Interviewer: The target is a DUF2922 domain-containing protein from Macrococcus: MKNLQMNFLTDTGKNYTFTVNQPKHDLTRETVLSVMESIVNSKYFITTAGVPVSIKSAKLVDKVETILFDLEEK

The starting binder is an antibody Fv, with heavy and light chains each numbered sequentially: VH: QVQLVQSGAEVKKPGSSVKVSCKASGGTFSNSIFGWVRQAPGQGLEWMGVIIVILNSKDYPQRFQGRVTITADESTATAYMELRSLRSDDTAVYYCARNDIDYGFNPLLEYWGQGTLVTVSS VL: DIQMTQSPSSLSASVGDRVTITCRASDMVYYTINWYQHKPGEAPKLLIYSASNLATGVPSRFSGSGSGTDFTLTINNLQPEDFATYYCQQTIGLSASFGGGTKVEIK

Modelled complex:
Amino acid sequence: MKNLQMNFLTDTGKNYTFTVNQPKHDLTRETVLSVMESIVNSKYFITTAGVPVSIKSAKLVDKVETILFDLEEK
Amino acid sequence: QVQLVQSGAEVKKPGSSVKVSCKASGGTFSNSIFGWVRQAPGQGLEWMGVIIVILNSKDYPQRFQGRVTITADESTATAYMELRSLRSDDTAVYYCARNDIDYGFNPLLEYWGQGTLVTVSS
Amino acid sequence: DIQMTQSPSSLSASVGDRVTITCRASDMVYYTINWYQHKPGEAPKLLIYSASNLATGVPSRFSGSGSGTDFTLTINNLQPEDFATYYCQQTIGLSASFGGGTKVEIK
């Protein structure tokens, strides 16, 4: 399952990661960067870590789990 | 001149599902943030969740987690809210509301649809 | 989820009065408070966003203040069209919740 992780620095000096589950398949670097710039420039999006003030990074994470066994499934 | 037009009133049985549509015109649909809010008779406004269209990012309050699905179809410029496993206390007017990504992702609700009455009765 | 406690639940006022409505958040919401006006048969209307900013087309007799957990909506020189129910909404992150509402009725 893929998710998009957008990482920001906040005004309190903390990192904040905005995570999107099942993001659009065709997201581009340009679109993600533009969205992150909108968040930083608006300053209306406030998190428990504070206000995002600069863009750090973004990544798509694709996690694959292989269940070897699960004794709780009967 | 952003406009939101919702689908018509519905009468549903307990245990069924309802899907309310919200057709948007004006502005750029992909830059939209859609929130859904309901009001049961004699009650206040209740938040149901949000979609950020450009990312397909969704968030729901815990009380609706697992029962509500919010989606958007860019090809028809329409947002949807589906509520499953309906109960009589889901009887309410359901509103879609829209904001532009220029407010960041703050789900403040600048433009509102006309509301959709959903009645759940046996 | 953050709980918003709005008070009073109702009040009676006369045209020309100054009305004050408060909201308290159960946890820190910084300045992510929006205020809405709601009249029967109409969709809600945004009045104030981010605690103190007037939405487009809203008269200057409306004002908002506060930060952190305690917030106030003030209506100066109350007008006949201001008799309605008012709601605060917190919006920390993508989360949101409304206060219980304050019904402002004509005395």

Where do they meet?

Designer: All structures and binding effects here are predictions, not experimental findings. Heavy CDR-H2 covers target V20, L27, T31 and V35, while heavy F105 in CDR-H3 sits among target F18, V35, I39 and F45. The light chain mostly meets the target loop bearing Y44 and I46. Each variant is compared with the reference, the best design so far.

Interviewer: What does light Y30T/Y49F/L94M do?

Designer: Light Y30 rests on target I46, light Y49 on target Y44, and light L94 on target F18 and F45. The variant scores level with the start, which remains the reference. Phenylalanine keeps Y44, threonine only grazes I46, and methionine holds F18 alone, suggesting some tolerance at these positions.

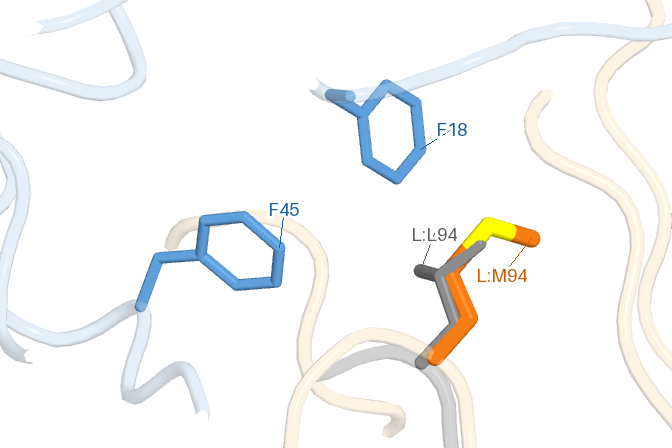
Light L94M beside target F18 and F45, with the old side chain gray, the new one orange and target residues blue. Dashes in these pictures mark polar contacts in a single prediction; the text follows the consensus of the predictions, so the two can differ.

Interviewer: And heavy S57A with light Y30F?

Designer: Heavy S57 lies against target V20, and light Y30, in CDR-L1, against target I46. The pair comes out ahead in the prediction and becomes the reference. Alanine keeps V20, while phenylalanine adds target T48 and G50. Shedding a hydroxyl may suit these nonpolar neighbours, but either swap could be responsible.

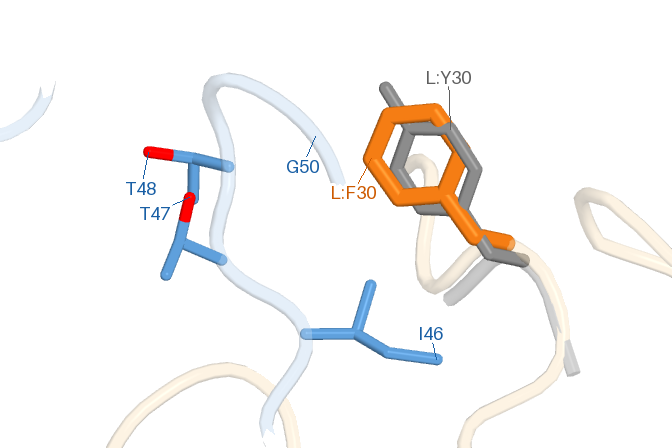
Light Y30F beside target I46, T47, T48 and G50.

Interviewer: What about heavy L55Y with light T91E?

Designer: Heavy L55 nestles against target L27 and V35 and shares a backbone hydrogen bond with target K24. Light T91 skims target I46. This scores far below the reference, with no reliable placement on the target. The ring may be too bulky, or the glutamate's charge poorly accommodated near a hydrophobic surface.

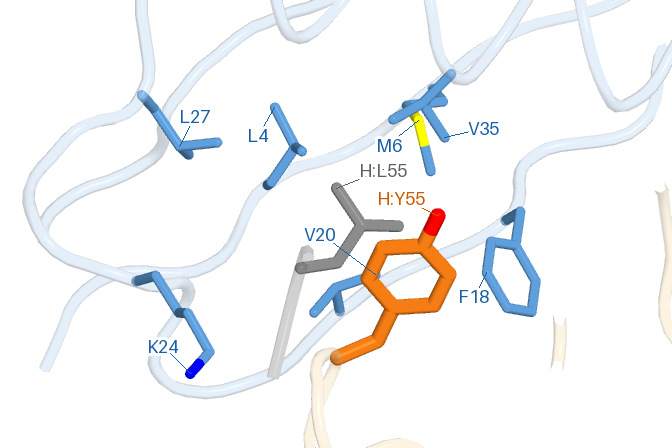
Heavy L55Y with nearby target residues including V20, K24, L27 and V35.

Interviewer: How does heavy I54P with light Y49W/S50T fare?

Designer: Heavy I54 touches target T31 and V35. Light Y49 leans on target Y44, which light S50 just reaches. The combination is expected to hurt. Proline keeps only V35, tryptophan stays on Y44, and threonine brushes target I46. Proline could constrain CDR-H2 unfavorably, though the light swaps may also contribute.

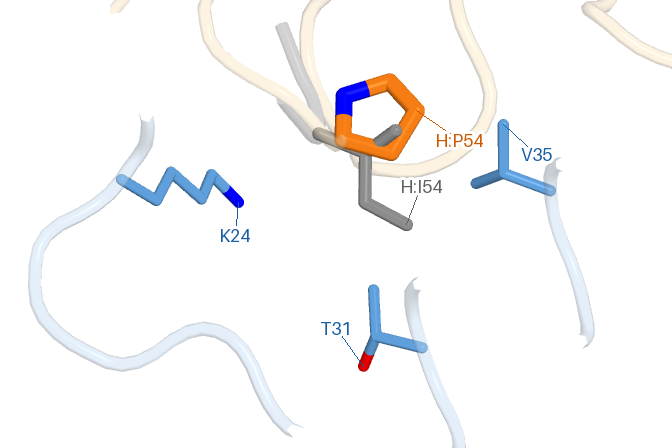
Heavy I54P beside target K24, T31 and V35.

Interviewer: Take heavy F105L with light G93Y.

Designer: Heavy F105 occupies the target's F18, V35, I39 and F45 patch, and light G93 in CDR-L3 hydrogen-bonds to target I46, backbone to backbone. The prediction puts this far behind. Leucine loses V35, and tyrosine meets target T48 but gives up the hydrogen bond. Glycine may permit a backbone shape that tyrosine cannot easily adopt, though both losses could matter.

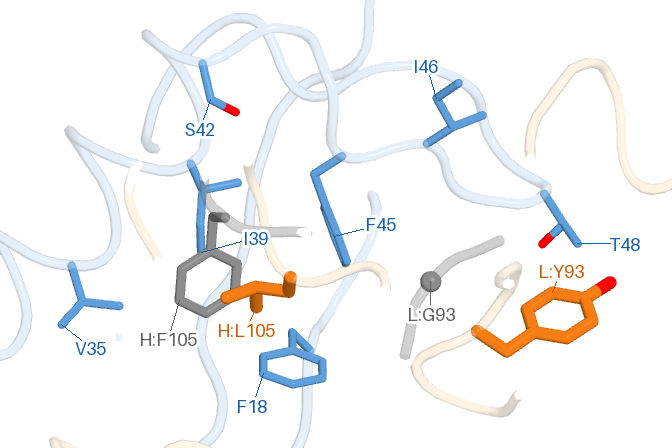
Heavy F105L and light G93Y with target residues including F18, V35, I39, F45, I46 and T48.

Interviewer: What happens with light V29I alone?

Designer: Light V29, in CDR-L1, has no lasting contact with the target. The swap scores below the reference. Isoleucine makes none either, but light I92 loses its contact with target I46. The extra methyl group may disturb how the light loops fit together.

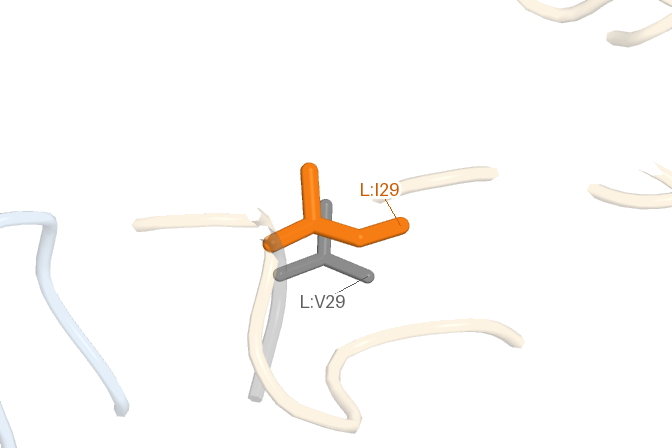
Light V29I, with no target residue near enough to be drawn.

Interviewer: And heavy I101L/Y103H with light L94D?

Designer: The backbone of heavy I101 hydrogen-bonds to target S38, heavy Y103 grazes target Y44, and light L94 covers target F18 and F45. This comes out behind in the prediction. The S38 bond disappears, histidine remains marginal, and aspartate keeps only F18. A charge beside aromatic rings is a plausible cost, since methionine also loses F45 in a variant that scores level, but it is not isolated here.

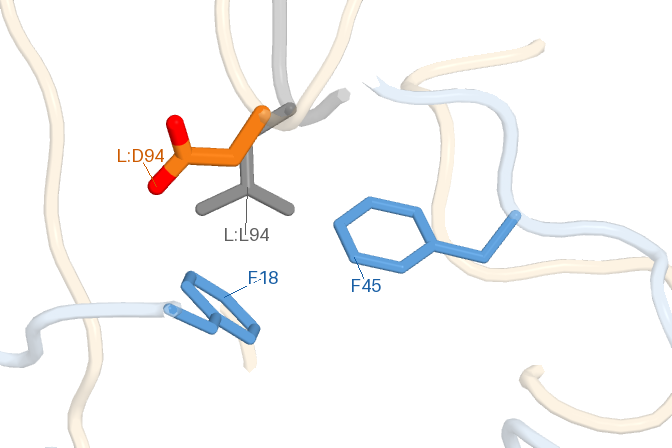
Light L94D beside target F18 and F45.

Interviewer: Suppose heavy F105L comes with light L94M.

Designer: Both original residues touch target F18 and F45, and heavy F105 also reaches target V35 and I39. The pair scores below the reference. Leucine again misses V35, and methionine misses F45. Suspicion falls on the missing ring, given the earlier tolerance of light L94M, although two losses on one patch may add up.

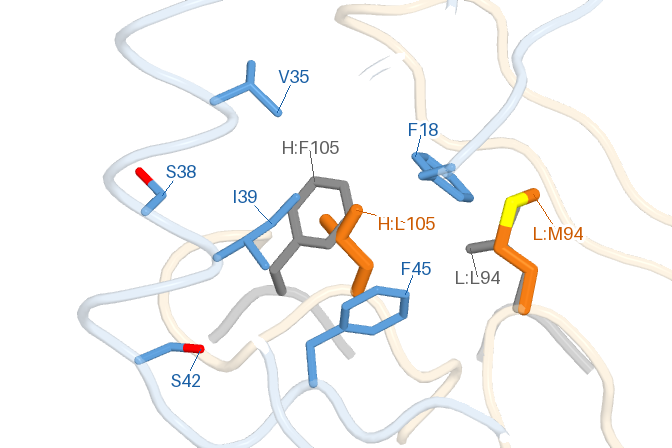
Heavy F105L and light L94M with target residues including F18, V35, I39 and F45.

Interviewer: What of light F30G/Y31K?

Designer: Both rings lie on target I46, and light F30 extends to target T48 and G50. These swaps are expected to hurt. Neither glycine nor lysine keeps a stable contact, so the likely cost is uncovering this part of the target loop.

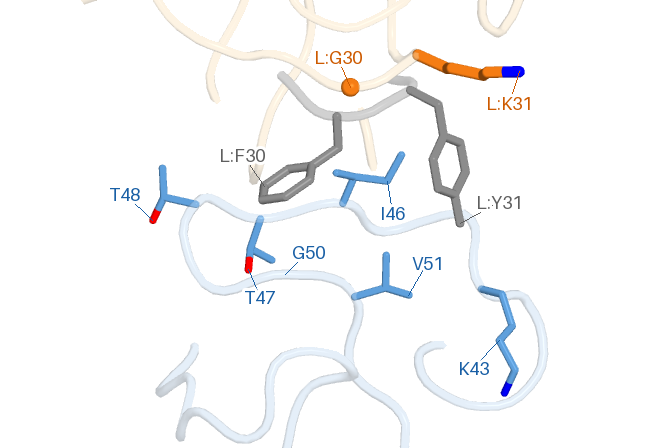
Light F30G/Y31K with target residues including K43, I46, T48 and G50.

Interviewer: How about heavy N106T?

Designer: Heavy N106, in CDR-H3, rests on target Y44 and hydrogen-bonds to its backbone. The swap scores above the reference and is carried forward. Threonine stays on Y44 without that bond. Heavy I52, L55 and Y103 gain contacts with target F18, M6 and Y44 respectively, while heavy F105 loses target I39 and F45, and light F30 loses target T48. The branched side chain may reseat the loop, but these mixed changes offer no clear explanation.

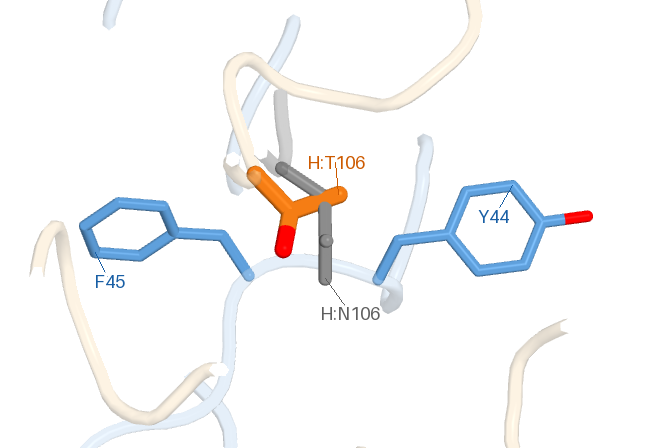
Heavy N106T beside target Y44 and F45.

Interviewer: And heavy G104H/L109M with light T32A?

Designer: Heavy G104 lightly brushes target S38, I39, S42 and F45, heavy L109 has no settled contact, and light T32 touches target I46. The set comes out ahead in the prediction and is the new reference. Histidine lies against target Y44, alanine keeps I46, and methionine stays off the target. Heavy D102 takes over hydrogen bonding to S38 from heavy I101. Filling space beside Y44 may help, though no single swap can be credited.

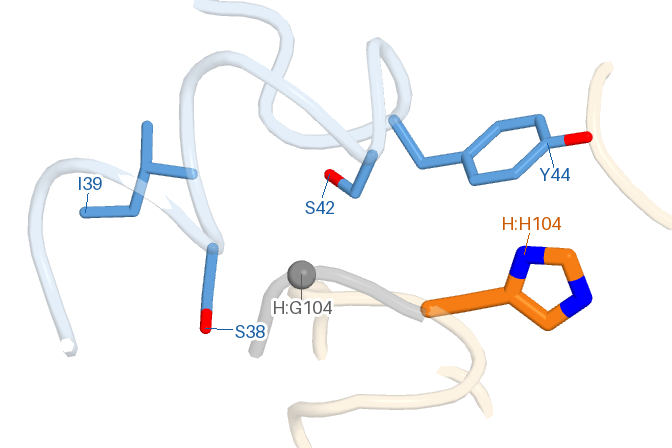
Heavy G104H beside target S38, I39, S42 and Y44.

Interviewer: What does heavy F105L do alongside light S50W?

Designer: Here heavy F105 touches target F18, V35, I39 and F45, and light S50 in CDR-L2 meets target Y44. The variant scores below the reference. Tryptophan adds target I46, but leucine loses F18 and V35. Extra contact on the loop apparently cannot repay a less filled patch, unless the tryptophan is itself a burden.

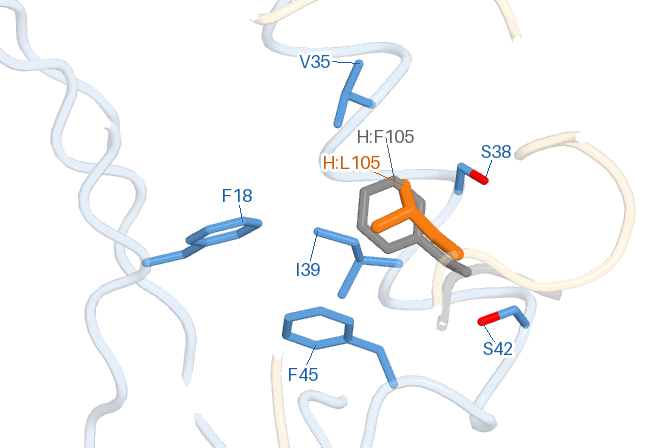
Heavy F105L with target residues including F18, V35, I39 and F45.

Interviewer: Consider heavy H104F with light Y31N.

Designer: Heavy H104 sits on target Y44, and light Y31 on target I46. The prediction is essentially unchanged, so the reference stays. Phenylalanine holds Y44, while asparagine hardly reaches I46. Histidine's polar atoms seem dispensable, as does the ring at light 31 while light F30 remains.

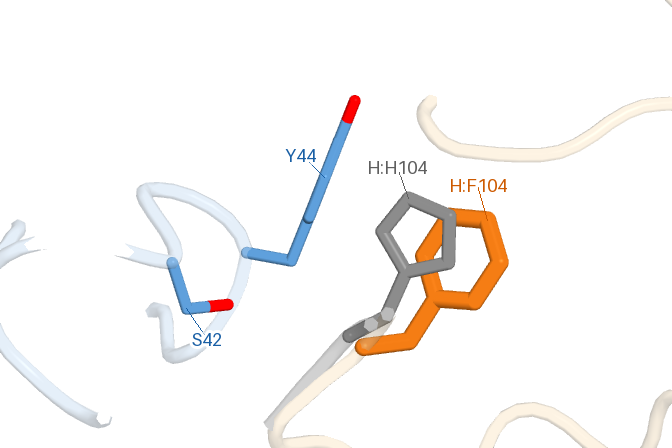
Heavy H104F beside target S42 and Y44.

Interviewer: And light F30Y by itself?

Designer: Light F30 contacts target I46 and T48. Restoring tyrosine scores about even and is not kept. It retains I46 and hydrogen-bonds to the T48 backbone, so either ring seems to serve. That hints that heavy S57A matters in the earlier pair, although the surrounding design now differs.

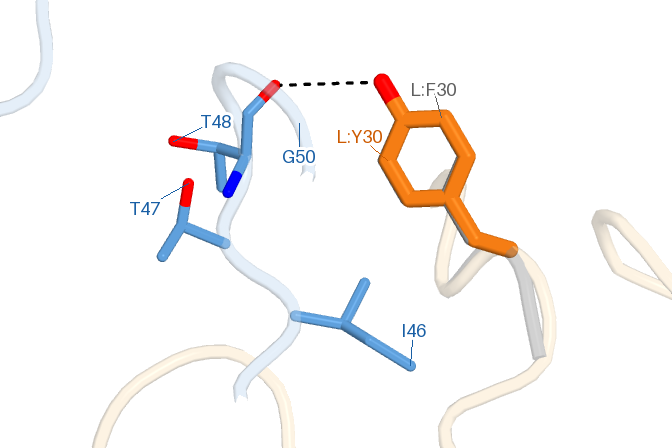
Light F30Y beside target I46, T47, T48 and G50.

Interviewer: What about heavy I101T/H104M/F105Y?

Designer: Heavy I101 just reaches target S38, heavy H104 meets target Y44, and heavy F105 spans the hydrophobic patch. The prediction is roughly a tie, leaving the reference in place. Threonine makes no lasting contact, methionine keeps Y44, and tyrosine lies on target V35, S38 and I39, giving up F18 and F45. Unlike leucine, it preserves a ring and the V35 contact, which may be why it is tolerated.

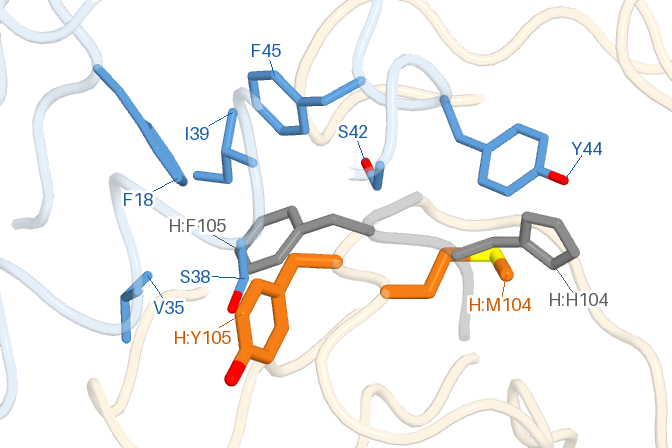
Heavy H104M/F105Y with target residues including V35, S38, I39 and Y44.

Interviewer: Which design is best overall?

Designer: The one carrying heavy S57A/G104H/N106T/L109M and light Y30F/T32A. It scores far above the start, and its interface is predicted with confidence: VH: QVQLVQSGAEVKKPGSSVKVSCKASGGTFSNSIFGWVRQAPGQGLEWMGVIIVILNAKDYPQRFQGRVTITADESTATAYMELRSLRSDDTAVYYCARNDIDYHFTPLMEYWGQGTLVTVSS VL: DIQMTQSPSSLSASVGDRVTITCRASDMVFYAINWYQHKPGEAPKLLIYSASNLATGVPSRFSGSGSGTDFTLTINNLQPEDFATYYCQQTIGLSASFGGGTKVEIK

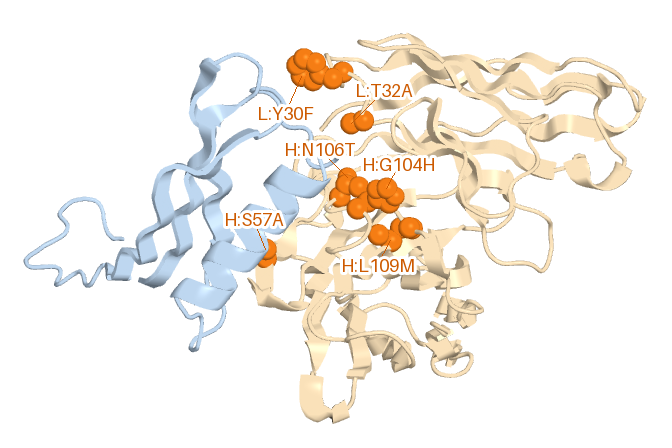
The whole final complex, target pale blue and binder pale orange, with side chains that differ from the start as orange spheres.

Interviewer: So what does this target want from a binder?

Designer: The predictions favor a largely nonpolar surface, with an aromatic ring at heavy 105 reaching target V35. Aliphatic residues at heavy 54 and 55 cover target T31, V35 and L27, alanine at heavy 57 meets target V20, and a hydrophobic side chain at light 94 meets target F18. Around target Y44, they favor threonine at heavy 106 and accept histidine, phenylalanine or methionine at heavy 104. Around target I46, they favor a ring retained at light 30 or 31, a small residue at light 32, and glycine with its backbone bond at light 93.

They disfavor isoleucine at light 29, even though it sits off the interface. On the less certain evidence of combined swaps, they also argue against leucine at heavy 105, proline at heavy 54, tyrosine at heavy 55 or light 93, acidic residues at light 91 or 94, and removing both CDR-L1 rings together.